Engineer: The target is a NERD domain-containing protein from Pseudomonadota, possibly just one domain of it: MNFLDNQCQTGPFRHIQFGLCDNQDSKAAYIDLFDKERWLATVENPNGRDITFTAIDKCVVKDDEAENQKRCDCMLITNQQLYLVELKDWGRGGWQKRSIQQLESTIELLKAAHGEEFLSNYKPKKAYVCNIKKSPFFKPELNIKNHFYKNHKFRLYIQTTIQIP

The binder is a nanobody that starts as: EVQLVESGGGLVQPGGSLRLSCAASGFTISHYAMSWVRQAPGKGLEWIGRIFGDGDTDYNPSLKSLVTISRDNSKNTLYLQMNSLRAEDTATYYCARFGGVSGGMDYWGQGTTVTVSS

Predicted complex (target, then binder):
Amino acid sequence: MNFLDNQCQTGPFRHIQFGLCDNQDSKAAYIDLFDKERWLATVENPNGRDITFTAIDKCVVKDDEAENQKRCDCMLITNQQLYLVELKDWGRGGWQKRSIQQLESTIELLKAAHGEEFLSNYKPKKAYVCNIKKSPFFKPELNIKNHFYKNHKFRLYIQTTIQIP
Amino acid sequence: EVQLVESGGGLVQPGGSLRLSCAASGFTISHYAMSWVRQAPGKGLEWIGRIFGDGDTDYNPSLKSLVTISRDNSKNTLYLQMNSLRAEDTATYYCARFGGVSGGMDYWGQGTTVTVSS
């Protein structure tokens, strides 16, 4: 398992705005430049940074080898910044908790694959839960964000817009 | 296009101080984690420390009291301040950039040599 596998990477992209998509099928997440109706998350890149997209679910982490392991959909890297992203287009009860667990499991998989000190090379580290159906009405409690940072050194966001400064 | 050029090395007496510079071109230095690394004659590489884009620093614990890493964003330049120099600090000093996509140091300077007279 290699989260830096170039077979799972696309980019770099310098577009000021683009979408992250997941068709909720047997295929990995992908980037879209044109059809905003497909976007589960919007990436805002006002300074035109080089962004590399990595598909995690169904690429870095394959279904046949890790069917019971939770993982998020994708990762973005720009310079030394690392963003983990979980994409949802539905809102069954418990979706926030399950999505946070997917991000937490992905962080543990990163440490297992690359070593405990690997993530210390990246700053900032951010984790996004993007639910297109729920995000505007939902703010995570401050204690959940603080607990996530204390345990994982990632800043947790529950919103559909990803800001790359 | 990316270049790192170290300067400021030379001969210094034991107990002296020296500031090394690393001029960066082809990228914005404050967007990357930058490291200082040294290599004494006949020895392996020794990591000294790093400065992140936000200015936070992290040091090799064995060198922490002797060195300070800083940055001048207006000059796109990284610095290493070294104090109380000893003969064992004789080395070639390199600056290096961390490449987030590769997961390692992707660009290195040519190095600048510091000799502490014995």

Where does it sit?

Analyst: Against target loops bearing R49, T52, I77 to Q80, Y122 and K123, and a helical stretch from E117 to N121. Numbering is sequential along each chain, with no antibody scheme. All structures and effects on binding here are computed, and none is measured.

Engineer: What happens with A33→N in the binder's CDR1?

Analyst: A33 hydrogen-bonds to target Q80 through its backbone. With the replacement, predicted affinity increases, and this becomes the running best. N33 rests against Q80 and bonds to the backbone of target N121, so the longer, polar side chain probably bridges two parts of the site.

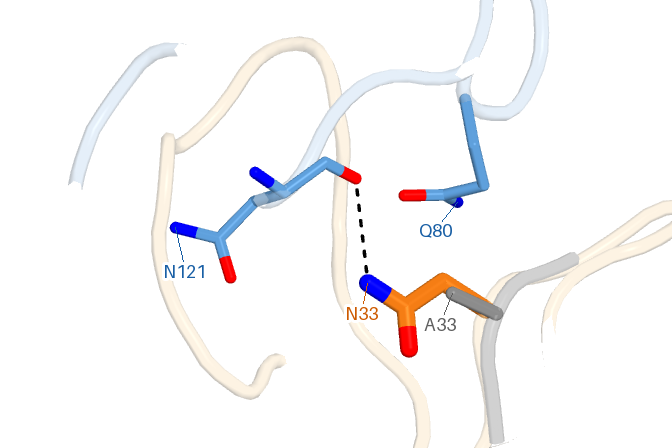
A33→N, with the old side chain gray, the new one orange, and target Q80 and N121 blue. Each close-up shows one of several predicted models, with close polar atoms joined by dashes; the description keeps to bonds found in a majority of the models.

Engineer: And D54→S in CDR2?

Analyst: D54 lies against target K123 and forms a salt bridge with it. The calculation strongly disfavors serine, so aspartate stays. S54 has no stable contact, and losing the charge pair is the likely cost. Elsewhere, binder S30 gains a bond to target Q80, while binder H31 loses one to target R49.

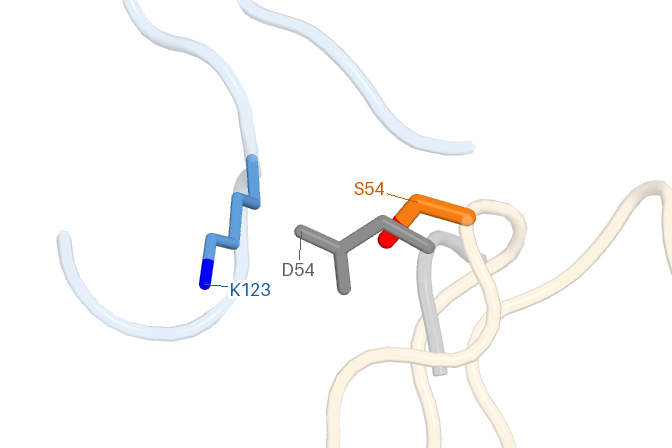
D54→S beside target K123.

Engineer: What about D56→W?

Analyst: D56 also forms a salt bridge with target K123. Predicted affinity decreases, and the replacement is dropped. Tryptophan lies against the lysine, but that contact apparently cannot substitute for a negative charge. Binder N33 also loses its packing against target Q80.

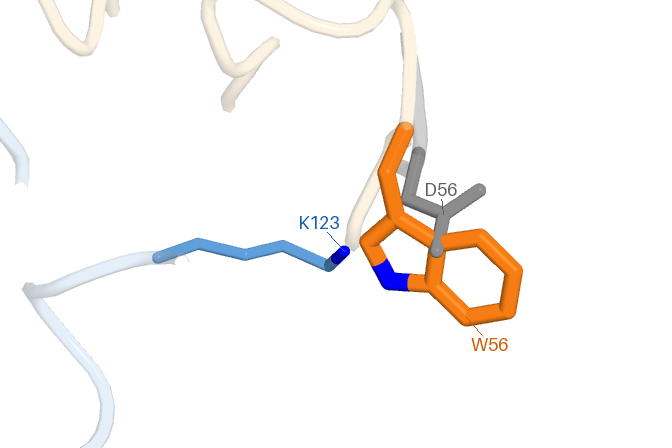
D56→W beside target K123.

Engineer: How does F98→Y in CDR3 fare?

Analyst: F98 nestles against target N121 and Y122. Tyrosine is predicted to be very harmful, so phenylalanine remains. Y98 only grazes N121, suggesting that the added hydroxyl fits poorly and displaces the ring. New hydrogen bonds from CDR1 to target Q80 do not compensate.

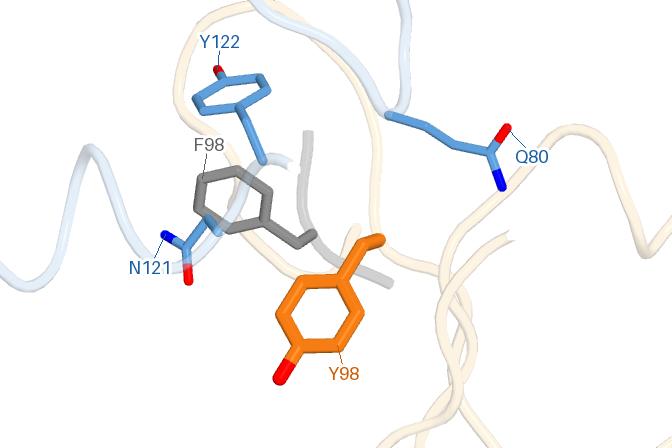
F98→Y with target Q80, N121 and Y122.

Engineer: What do G99→D and V101→P do together?

Analyst: G99 has no stable target contact, and V101 leans on target T52. The pair is favored by the calculation, and both enter the running best. D99 just brushes target N79, while P101 contacts target T52 and I77 and makes a backbone hydrogen bond to target Q9. Proline may stiffen the loop in a useful shape, but this trial cannot divide the credit.

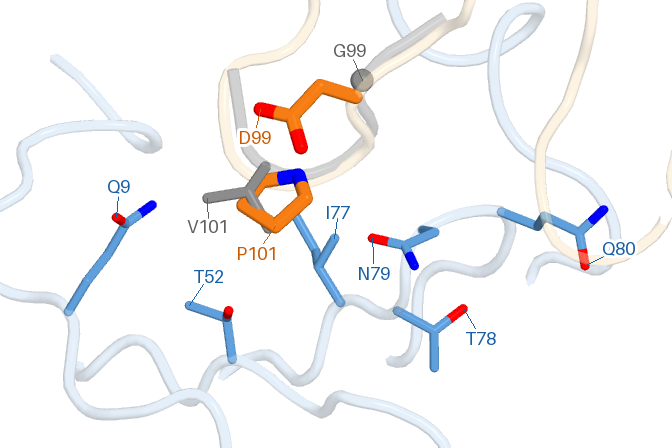
G99→D and V101→P with target Q9, T52 and I77 to Q80.

Engineer: And M105→L, further along CDR3?

Analyst: M105 makes no lasting contact with the target. The replacement is predicted to be harmless but no help, so methionine is kept. Leucine makes none either, which may explain why these similar hydrophobic residues perform alike.

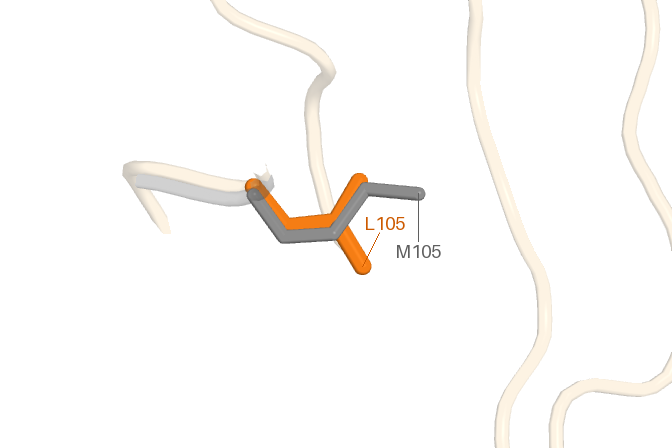
M105→L, with no target residue close enough to draw.

Engineer: What does F98→W do?

Analyst: The phenylalanine sits against target N121 and Y122. Predicted affinity decreases with tryptophan, and F98 stays. W98 keeps only the N121 contact, and binder G100 loses its backbone-to-backbone bond with target N79. Taken with tyrosine, this suggests a space suited to a plain phenyl ring.

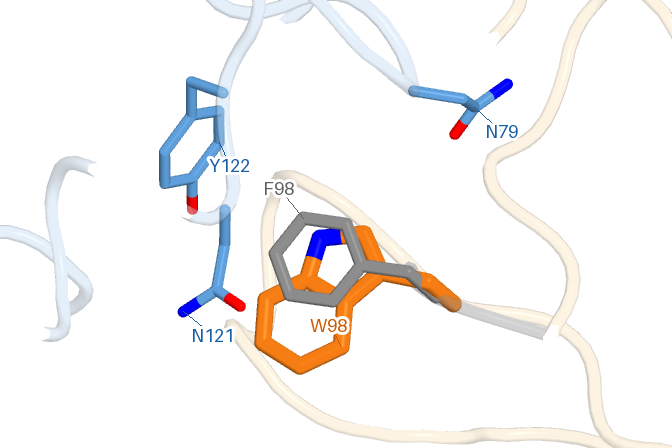
F98→W with target N79, N121 and Y122.

Engineer: How about F52→I with D56→S?

Analyst: Both original residues engage target K123, F52 by packing and D56 by charge. The combination is strongly disfavored, and neither replacement is kept. I52 and S56 barely reach the lysine, I52 skims target Q80, and binder R50 loses a hydrogen bond to target S120. A looser hold on K123 probably matters, though neither change is tested alone.

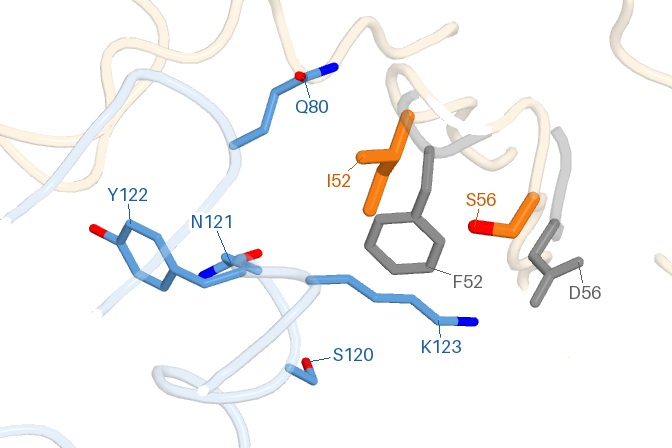
F52→I and D56→S with target Q80 and S120 to K123.

Engineer: And the neighboring G53→T?

Analyst: G53 lightly touches target Q80. Threonine is predicted to be harmful, so glycine remains. T53 fits against Q80, and binder F98 gains a backbone bond to the same residue, so the contacts do not explain the result. The CDR2 turn may need glycine's flexibility.

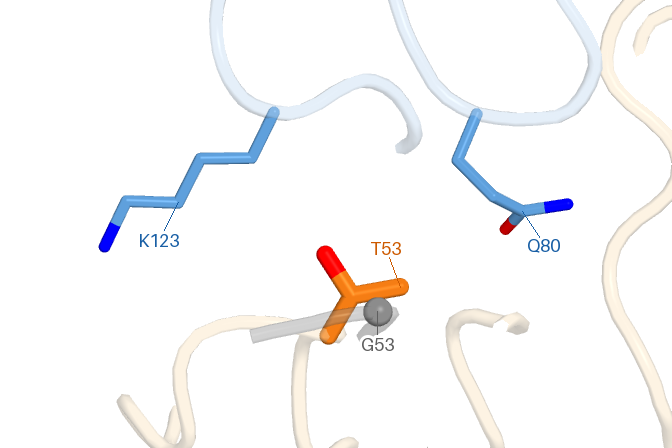
G53→T with target Q80 and K123.

Engineer: What comes of P101→G?

Analyst: P101 contacts target T52 and I77, with a backbone bond to target Q9. The calculation disfavors glycine, and proline stays. G101 keeps the Q9 bond but loses the packing, and the bond between the backbones of binder G100 and target N79 disappears. Proline's ring likely supplies both nonpolar surface and rigidity, though this trial does not compare it with valine.

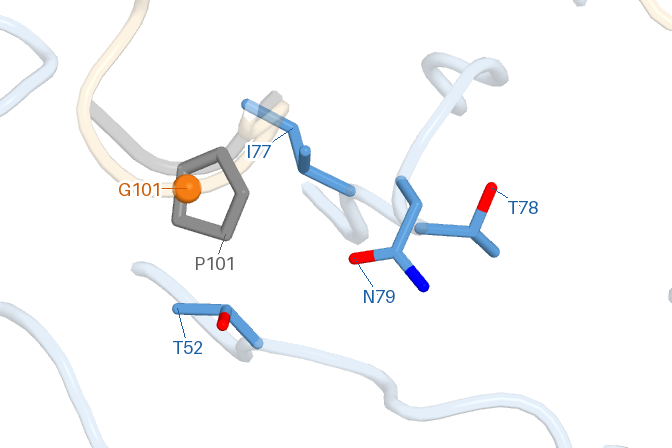
P101→G with target T52, I77, T78 and N79.

Engineer: What about G100→Y?

Analyst: The backbone of G100 hydrogen-bonds to target N79 and Y122. Predicted affinity decreases sharply, leaving the running best unchanged. Y100 still bonds to both and presses against them and target Q80. However, binder N33 and R50 lose their bonds to the target backbone at N121 and S120, and binder D54 loses its packing against target K123. The bulky ring may shift the other loops out of place.

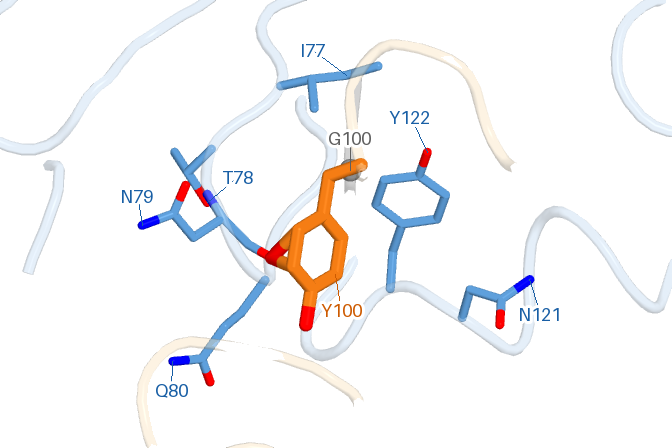
G100→Y with target I77 to Q80, N121 and Y122.

Engineer: And S30→I in CDR1?

Analyst: S30 bonds to target Q80 through its backbone. Predicted affinity is about the same, so serine is retained. I30 only grazes Q80, while binder H31 gains a hydrogen bond to target R49, perhaps an even trade.

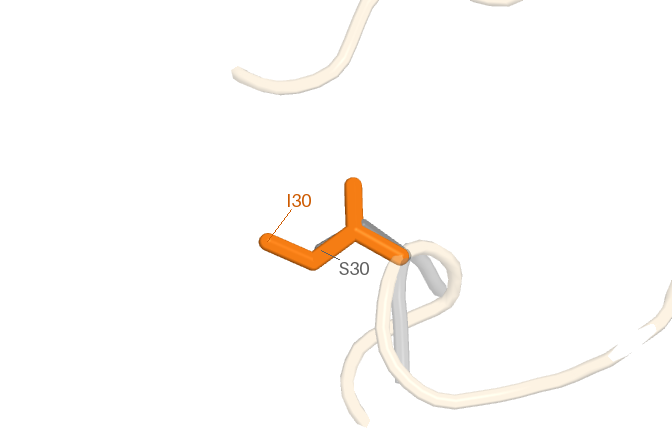
S30→I, with no target residue drawn.

Engineer: What happens with I29→F?

Analyst: I29 has no stable target contact. The replacement is predicted to be helpful and joins the running best. F29 has none either, but other contacts shift. Binder H31 settles against target R49, binder F98 meets target N79, and binder N33 takes over from G100 in pairing with the backbone of N79. Binder P101 loses its contact with target I77. The larger ring may act indirectly, repositioning CDR1 from within the nanobody.

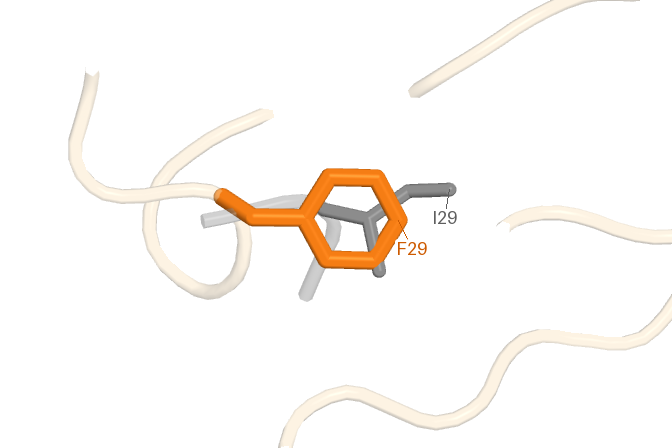
I29→F, with no target residue close enough to draw.

Engineer: How does G100→T fare?

Analyst: In the running best, the backbone of G100 still bonds to target N79 and Y122. Threonine is strongly disfavored by the calculation and is dropped. T100 bonds to the backbone of N79 and contacts target N79, N121 and Y122, but binder Y32 and N33 lose their bonds to N79. Even a small branched side chain seems to crowd this network.

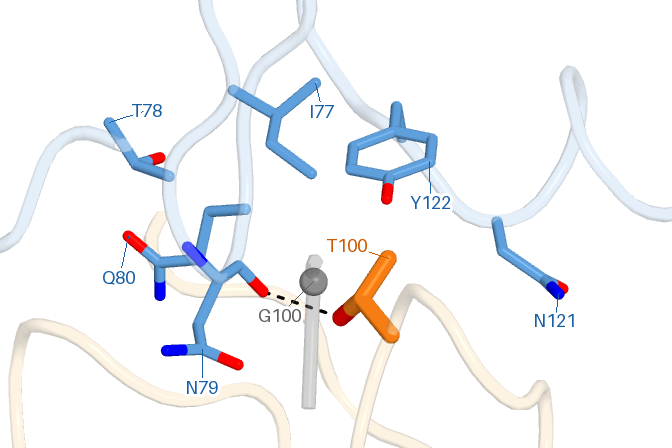
G100→T with target I77 to Q80, N121 and Y122.

Engineer: And G100→H?

Analyst: Glycine starts with those same bonds to target N79 and Y122. Histidine is predicted to be very harmful, so G100 stays. The model cannot place this variant reliably, so there are no contacts to interpret, but the outcome fits a lack of room for a side chain.

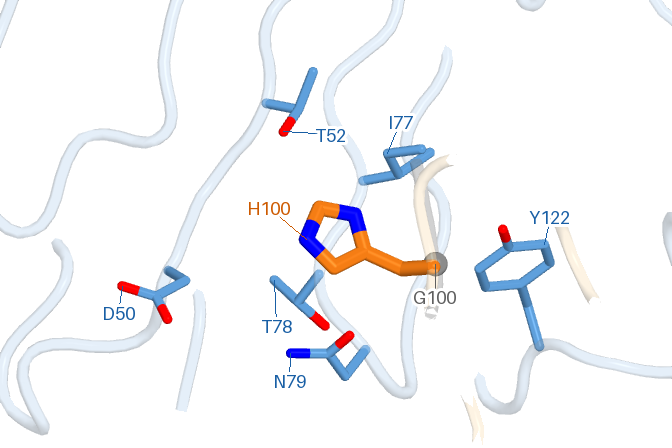
G100→H with target D50, T52, I77 to N79 and Y122.

Engineer: Which design comes out best overall?

Analyst: The one carrying I29→F, A33→N, G99→D and V101→P. It is strongly favored over the start, and its interface is predicted with confidence: EVQLVESGGGLVQPGGSLRLSCAASGFTFSHYNMSWVRQAPGKGLEWIGRIFGDGDTDYNPSLKSLVTISRDNSKNTLYLQMNSLRAEDTATYYCARFDGPSGGMDYWGQGTTVTVSS

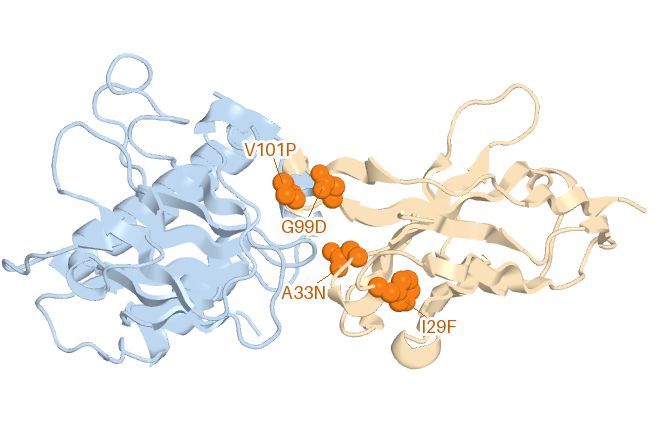
The whole final complex, with the target pale blue, the binder pale orange and the side chains that differ from the start as orange spheres.

Engineer: So what does this target want from a binder?

Analyst: The predictions favor hydrogen-bond partners around target N79, Q80 and N121, supplied by binder Y32 and N33, with a plain phenyl ring at binder position 98 and glycine at 100. Around target K123, they favor binder F52 with aspartates at 54 and 56, although F52 is never changed alone and D54 shows no steady contact in the final model. Binder R50, never varied, engages the target helix through a salt bridge to E117 and bonds to S120 and N121.

Within the binder, proline is preferred to glycine at 101, where it meets target T52, and phenylalanine to isoleucine at 29, without direct contact. The calculation argues against removing the CDR2 negative charges, enlarging F98, or adding side chains at G53 and G100, even when those side chains make new contacts.